Designing an antibody Fv against an HxlR family regulator

The site on this HxlR family transcriptional regulator from Chitinophaga poses a problem of mixed chemistry. Arginines and acidic side chains lie close together, interspersed with small nonpolar patches on helix and strand. A binder has to cover those patches while compensating the charged groups it shields from water.

Target sequence: MASIKKNSTNNINRETIKSRCPEAYAMDLIGTRWKLSVFYNLKNGPMRFTVLRDRIGNVTDRMLTLHLREMEQDGLVIRTVYPEVPARVEYQLTESAMELQPVWELLRAWGSRHRNRQEGVEVAP

Starting Fv: VH: QVQLVQSGAEVKKPGSSVKVSCKASGGNFDDSYIHWVRQAPGQGLEWIGRILPFSGKTNYNQKFKGRATITADKSTSTAYMELSSLRSEDTAVYYCAREEIYEEYDETYWGQGTLVTVSS VL: QIQLTQSPSSLSASVGDRVTITCSASSSVNYLYWYQQKPGKAPKAWIYYASNLASGVPSRFSGSGSGTDYTLTISSLQPEDFATYYCQQGGGTYVTFGGGTKVEIK

Predicted complex (target, then binder):
């Protein structure tokens, strides 16, 4: 019973992708728009949870927390707790995650051009 | 109240495997880290690894990588730790511990422990 | 990987004594926890985020520190405080425990 859930189709696919190629591994790490939104907002420095939530918008506390903790597990985000009352928690990108900044810029540029083509808006060079 | 109940004591031979269970009640199992920590007789605490049940992703202490496997079953709120290729040095009490992911509930709850004895 | 060194590894003290336990990290840590463990029992959360007392922990306990150097202090030792205390760092992808400090009656 437990082994059946351990080997769910979603888990098997994720493991296969990781074993095959580095770009598939990278997509497994950053391939949700919530993670892209987190990267975009943290690229310029550390941020408190509530500030990050408000800047991303339209996200529940639960979903943002879960994604941040997953990114912590993946080594993309550092969570720092300052011993105040109440405790102040900040999130920041790791040095490894910051290496994605040029990738973000290229992805953003391509995405803007492609969306404009699909919506019939002419993209200026 | 959050409670963690672990499976019973086990006696194993060298070279075999053991799988310890940890059933959680109270709170939201998916919204926590489940850690596995062991303690050999008269020794300190040693972290084995953790899982986030929400995603199924794990982190392992390098010492146990390749021998330890941590899994979770969200439908039964149960985490598992399997340790293979057992040696006498693996004789210890194995604990699960639950770490809440939310800032306002950042407490850690521990199971009662499971004694695993490895002897010929 | 961050190593935690607790000092002393054991100590003997009398009821009423002030006791200080240290935990040094090999590099800066994101946050630090303290646990109390009595023989034959699971560890109990004692201090979280370096200085916050867990529920039910007496006010004679305090925690302090930042970066690499942390302390746990008992202002006036009581009979129920004889136990082993562990520090733990958590965060990132790896968790580490200190070696423990056993507090015994003199």
């Amino acid at each position: 019973m437990a082994s059946i859930k351990k080997n769910s189709t979603n888990n098997i696919n994720r493991e296969t992708i990781k074993s095959r190629c580095p770009e598939a591994y990278a997509m497994d790490l950053i391939g949700t728009r919530w993670k892209l939104s987190v990267f975009y907002n943290l690229k310029n420095g550390p941020m408190r949870f509530t500030v990050l939530r408000d800047r991303i918008g339209n996200v529940t506390d639960r979903m943002l927390t879960l994604h941040l903790r997953e990114m912590e597990q993946d080594g993309l985000v550092i969570r720092t707790v300052y011993p105040e009352v109440p405790a102040r928690v900040e999130y920041q990108l790791t040095e490894s995650a910051m290496e994605l900044q040029p990738v973000w810029e290229l992805l953003r540029a391509w995405g803007s051009r492609h969306r404009n083509r699909q919506e019939g808006v002419e993209v200026a060079p | 109240q959050v409670q963690l109940v672990q499976s019973g004591a086990e006696v194993k031979k060298p070279g075999s495997s053991v799988k310890v269970s940890c059933k959680a009640s109270g709170g939201n199992f998916d919204d926590s880290y489940i850690h596995w920590v062991r303690q050999a007789p008269g020794q300190g605490l040693e972290w084995i690894g953790r899982i986030l049940p929400f995603s199924g992703k794990t982190n392992y202490n390098q010492k146990f990588k390749g021998r330890a496997t941590i899994t979770a079953d969200k439908s039964t709120s149960t985490a598992y730790m399997e340790l293979s290729s057992l040696r006498s040095e693996d004789t210890a009490v194995y604990y699960c511990a639950r770490e809440e992911i939310y800032e306002e509930y950042d407490e850690t709850y521990w199971g009662q422990g499971t004694l695993v004895t490895v002897s010929s | 990987q961050i190593q935690l060194t607790q000092s002393p590894s054991s100590l003997s003290a009398s009821v009423g004594d002030r006791v200080t336990i240290t935990c040094s990290a090999s590099s800066s840590v994101n946050y630090l926890y303290w646990y109390q463990q009595k023989p034959g029992k699971a560890p109990k959360a004692w201090i979280y985020y370096a200085s916050n007392l867990a529920s039910g922990v007496p006010s004679r306990f305090s925690g302090s520190g930042s970066g690499t150097d942390y302390t746990l202090t008992i202002s006036s030792l009581q009979p129920e405080d004889f136990a082993t205390y562990y520090c733990q760092q958590g965060g990132g992808t790896y968790v580490t425990f200190g070696g423990g400090t056993k507090v015994e009656i003199k």

Every structure here is modeled, and every verdict on binding is a prediction from those models, not a measurement. Binder residues are marked heavy or light and are numbered sequentially along each chain, not by an antibody scheme. Each step modifies the parent, the best design so far.

1. Heavy F54V changes a CDR-H2 phenylalanine that rests against target M63 and L66. Predicted binding is weaker, and the parent stays. The variant cannot be placed reliably, but valine is probably too short to cover this nonpolar patch as the ring does.

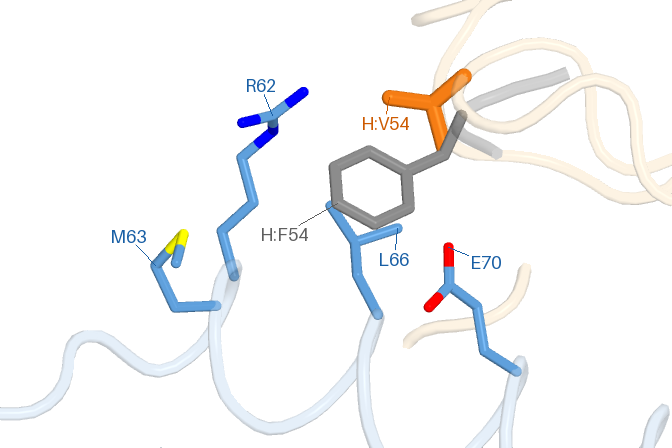
Heavy F54V, with the old side chain gray, the new one orange, and target R62, M63, L66 and E70 blue. Dashes in these pictures mark polar contacts in a single prediction; the text follows the consensus of the predictions, so the two can differ.

2. Heavy D31E comes with light Y31W/G92A. Heavy D31, in CDR-H1, forms a salt bridge with target R62 and touches L66. Light Y31, in CDR-L1, lies against target R79 and V81 and hydrogen-bonds to the former, while the backbone of light G92, in CDR-L3, bonds to target E72. The variant underperforms in silico and is dropped. Its placement is uncertain, though all three residues grow, so crowding is plausible.

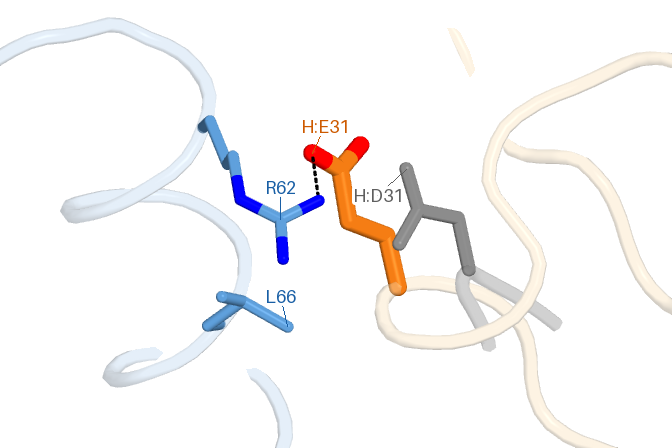
Heavy D31E, with target R62 and L66.

3. Heavy D31W/I51L and light G91H replace the partner of target R62 and two marginal contacts: heavy I51, in CDR-H2, grazes target Q73, and light G91 grazes target E72. This design scores far below the parent and yields no dependable model. Trading a salt bridge for a bulky ring may contribute, but the substitutions cannot be separated.

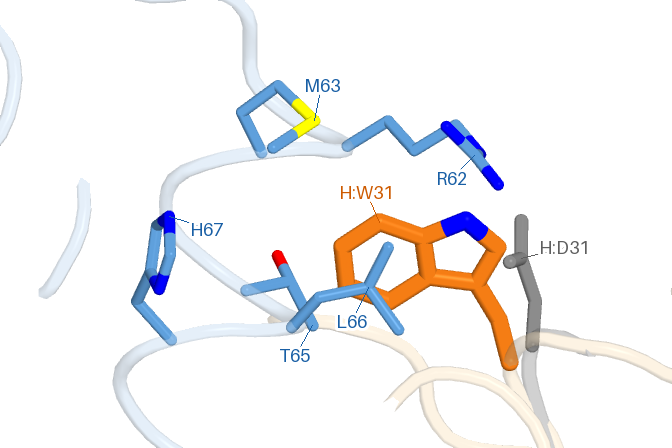
Heavy D31W, laid onto the parent's pose, with target R62, M63, T65, L66 and H67.

4. Heavy L52I/K57A and light Y49L alter CDR-H2 and CDR-L2. Heavy L52 contacts target R69 and E70, heavy K57 forms salt bridges with target E70 and D74, and light Y49 covers target V81 and A87. The predicted effect is strongly negative, so none is kept. The new geometry is unresolved, but alanine cannot pair with either carboxylate, which is one likely cost.

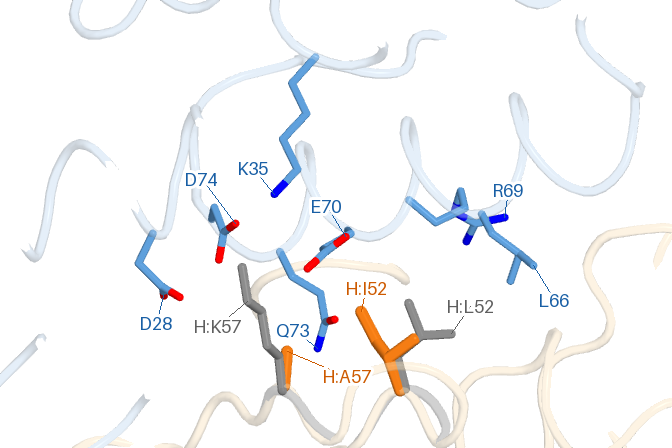
Heavy L52I/K57A, laid onto the parent's pose, with target residues including R69, E70, Q73 and D74.

5. Heavy D31K/I51Q/E103G changes the aspartate paired with target R62, the isoleucine near target Q73, and a CDR-H3 glutamate touching target V89. Predicted binding is much weaker, and the parent stands. With no trustworthy pose, the reasons are guesses: lysine could repel target R62, and glycine could loosen the loop.

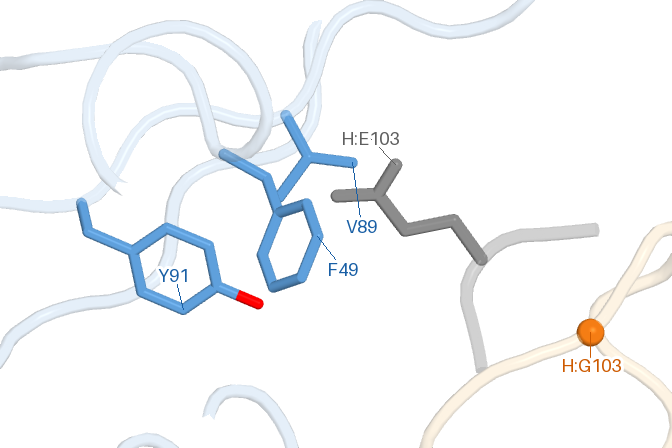
Heavy E103G, laid onto the parent's pose, with target F49, V89 and Y91.

6. Light Y31V replaces the tyrosine that hydrogen-bonds to target R79 and lies against it and V81. The variant outperforms the parent in silico and takes its place. Valine still touches both residues, and light G91 gains a backbone-to-backbone hydrogen bond with target R79. The smaller side chain may let the light chain settle closer to the strand.

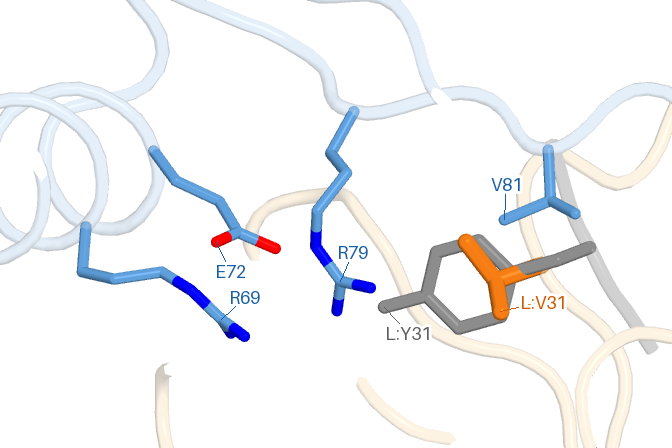
Light Y31V, with target R69, E72, R79 and V81.

7. Heavy E103R reverses the charge of the CDR-H3 residue beside target V89. It is predicted to diminish binding and is discarded. The arginine reaches target F49 and forms a salt bridge with D61, but sits near the target's positive R53. Despite some gains elsewhere, heavy F54 loses target M63, and heavy I101 loses target T65 and L66. Repulsion and lost helix packing probably outweigh the new ion pair.

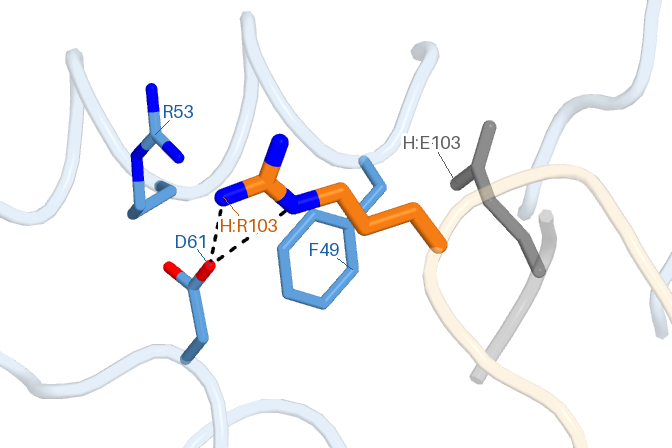
Heavy E103R, with the parent laid onto the new pose, near target F49, R53 and D61.

8. Heavy Y33F comes with light N30T/T93P. Heavy Y33, in CDR-H1, rests on target R69 and Q73 and hydrogen-bonds to E72 and the R69 backbone. Light N30 shares a backbone hydrogen bond with target V81, and light T93 touches target Q73. Predicted binding is stronger, and all three carry forward. Heavy F33 keeps the packing without the hydrogen bonds, light P93 meets target G75, and light G92 loses its bond to target E72. Light T30 retains the backbone bond, adds a bond to the target R79 backbone, and contacts I78 and T80. A closer fit along the strand may explain the gain, though no substitution is isolated.

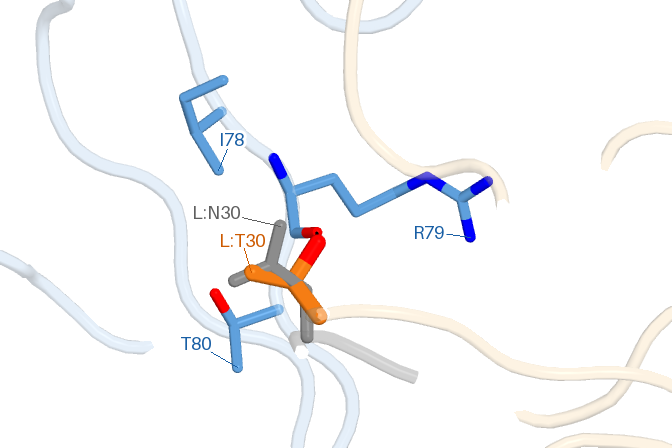
Light N30T, with target I78, R79 and T80.

9. Heavy F33Y/F54Y and light T30S add hydroxyls to the rings on target R69 and Q73 and on M63 and L66, and remove a methyl from the threonine along the target strand. The result scores below the parent and is set aside. Heavy Y33 recovers its hydrogen bonds, heavy Y54 exchanges target M63 for R62, and light S30 only skims target I78 through V81. The restored bonds apparently do not make up for poorer packing.

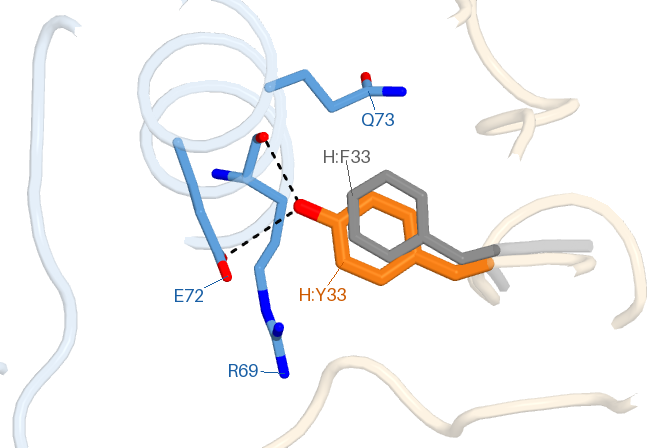
Heavy F33Y, with target R69, E72 and Q73.

10. Heavy K57H/N59Y/E99N changes the lysine paired with target E70 and D74, a CDR-H2 asparagine hydrogen-bonded to target Q73, and a CDR-H3 glutamate paired with target R69. The variant underperforms by a wide margin in silico, leaving the parent in place. No reliable pose emerges, but removing charged partners from both acidic and basic target residues is probably costly.

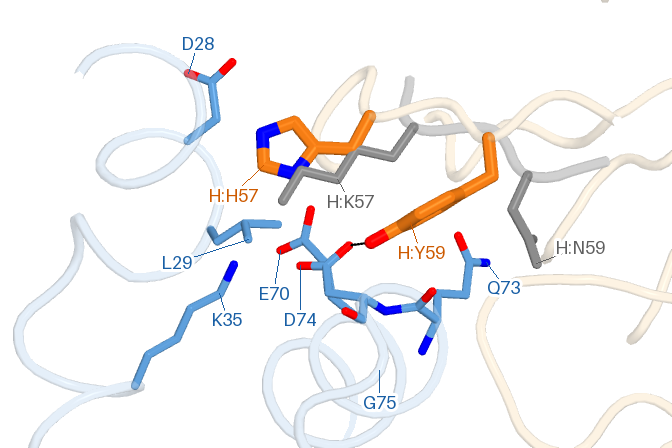
Heavy K57H/N59Y, with target residues including D28, K35, E70, Q73 and D74.

11. Heavy D31S and light T30V/G91N alter the partner of target R62, the threonine on the strand, and the glycine whose backbone bonds to target E72 and R79. The set is predicted to diminish binding sharply and is dropped. The Fv shifts, and neither new light residue holds a steady contact. Heavy S31 makes a backbone hydrogen bond to target R69, while heavy D30 takes over the salt bridge to target R62. Losing the light chain's hold on the strand is a plausible cause.

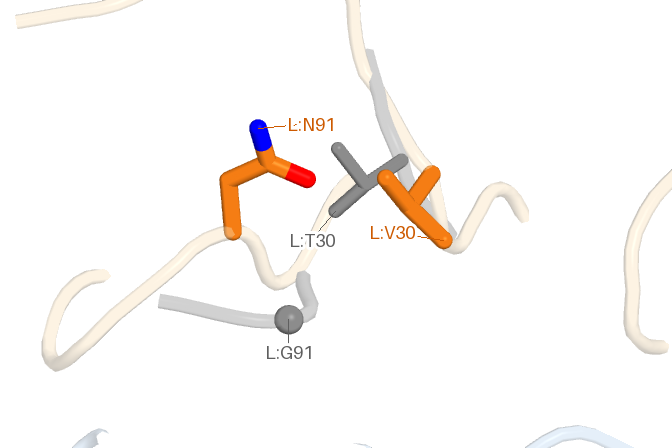
Light T30V/G91N, with the parent laid onto the new pose and no target residue close enough to draw.

12. Light V31L/G91S/P93I changes the valine on target R79 and V81, the glycine bonded to target E72 and R79, and the proline on target G75. The predicted effect is negative, and the parent remains. Light L31 keeps only target V81, light S91 has no stable contact, light I93 moves to target Q73, and light T30 loses target I78. Larger side chains may hold these loops off the strand.

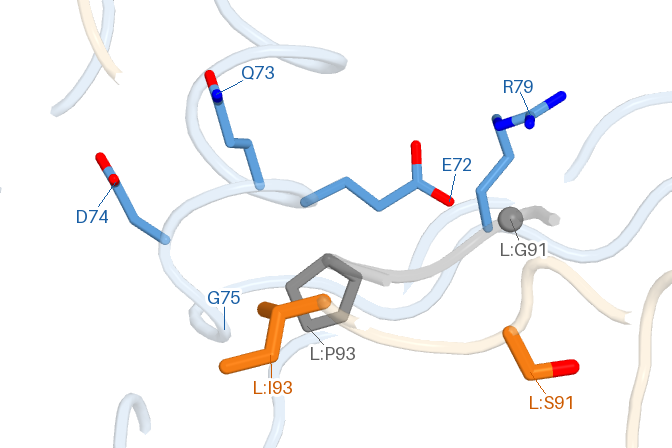
Light G91S/P93I, with target E72, Q73, D74, G75 and R79.

13. Heavy E100P replaces a CDR-H3 glutamate that has no steady target contact. Predicted binding is essentially unchanged, so the parent is retained. Proline just brushes target R69, suggesting that this side chain contributes little directly.

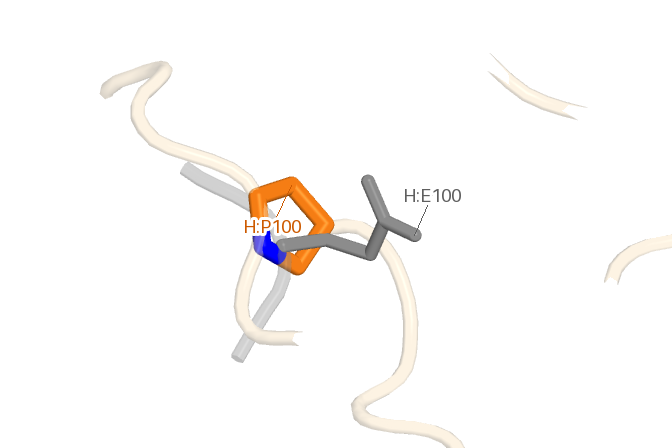
Heavy E100P, with no target residue close enough to draw.

14. Heavy P53I/E100P/T108Y changes one CDR-H2 and two CDR-H3 residues, none in steady contact with the target. The combination is predicted to boost binding and becomes the parent. Only heavy P100 even grazes the target, at R69. Elsewhere, heavy K57 gains packing against target Q73 and heavy Y102 against target R62, while heavy I101 loses its packing on target R69. The contacts do not clearly explain the gain. Since heavy E100P alone is neutral, the other substitutions probably matter, perhaps by reshaping the loops.

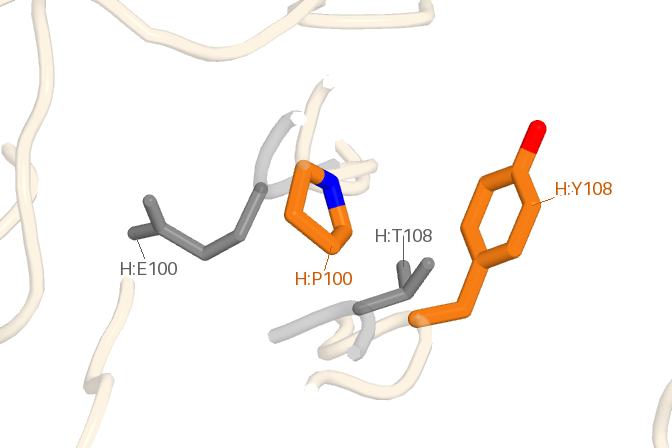
Heavy E100P/T108Y, with no target residue close enough to draw.

The best design is the product of step 14, carrying heavy Y33F/P53I/E100P/T108Y and light N30T/Y31V/T93P. Its predicted binding is much stronger than that of the starting Fv, and its interface is modeled with moderate confidence.

Final Fv: VH: QVQLVQSGAEVKKPGSSVKVSCKASGGNFDDSFIHWVRQAPGQGLEWIGRILIFSGKTNYNQKFKGRATITADKSTSTAYMELSSLRSEDTAVYYCAREPIYEEYDEYYWGQGTLVTVSS VL: QIQLTQSPSSLSASVGDRVTITCSASSSVTVLYWYQQKPGKAPKAWIYYASNLASGVPSRFSGSGSGTDYTLTISSLQPEDFATYYCQQGGGPYVTFGGGTKVEIK

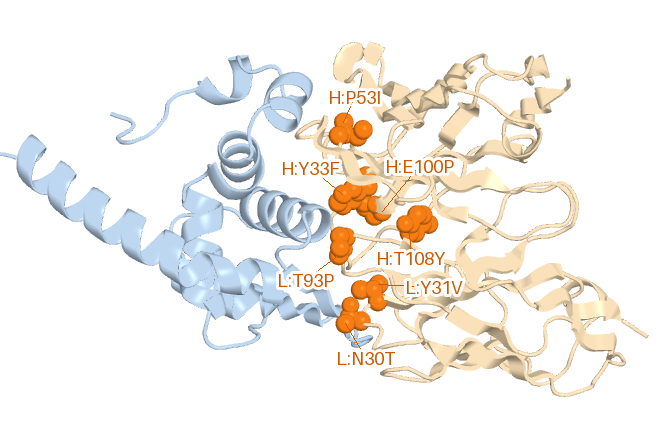
The final complex, with the target pale blue, the binder pale orange, and side chains that differ from the start as orange spheres.

On the target's helical surface, the predictions favor matched charges around nonpolar packing. Acidic heavy D31 pairs with target R62, acidic heavy E99 with target R69 and R79, and basic heavy K57 with target E70 and D74. Polar heavy N59 bonds to target Q73. Aromatic heavy F54 covers target M63 and L66, with heavy F33, I101 and Y102 extending the packing. Heavy E103 ends up paired with target R79.

Along the target strand, they favor compact residues that allow backbone hydrogen bonds: light T30, V31 and G91, flanked by light P93 on target G75 and aromatic light Y49 on target V81, P83 and A87.

Single substitutions argue against valine at heavy 54, arginine at heavy 103 and tyrosine at light 31. Less directly, the combined ones argue against removing the salt-bridging side chains, replacing light T30 with serine or valine, or giving light G91 a side chain.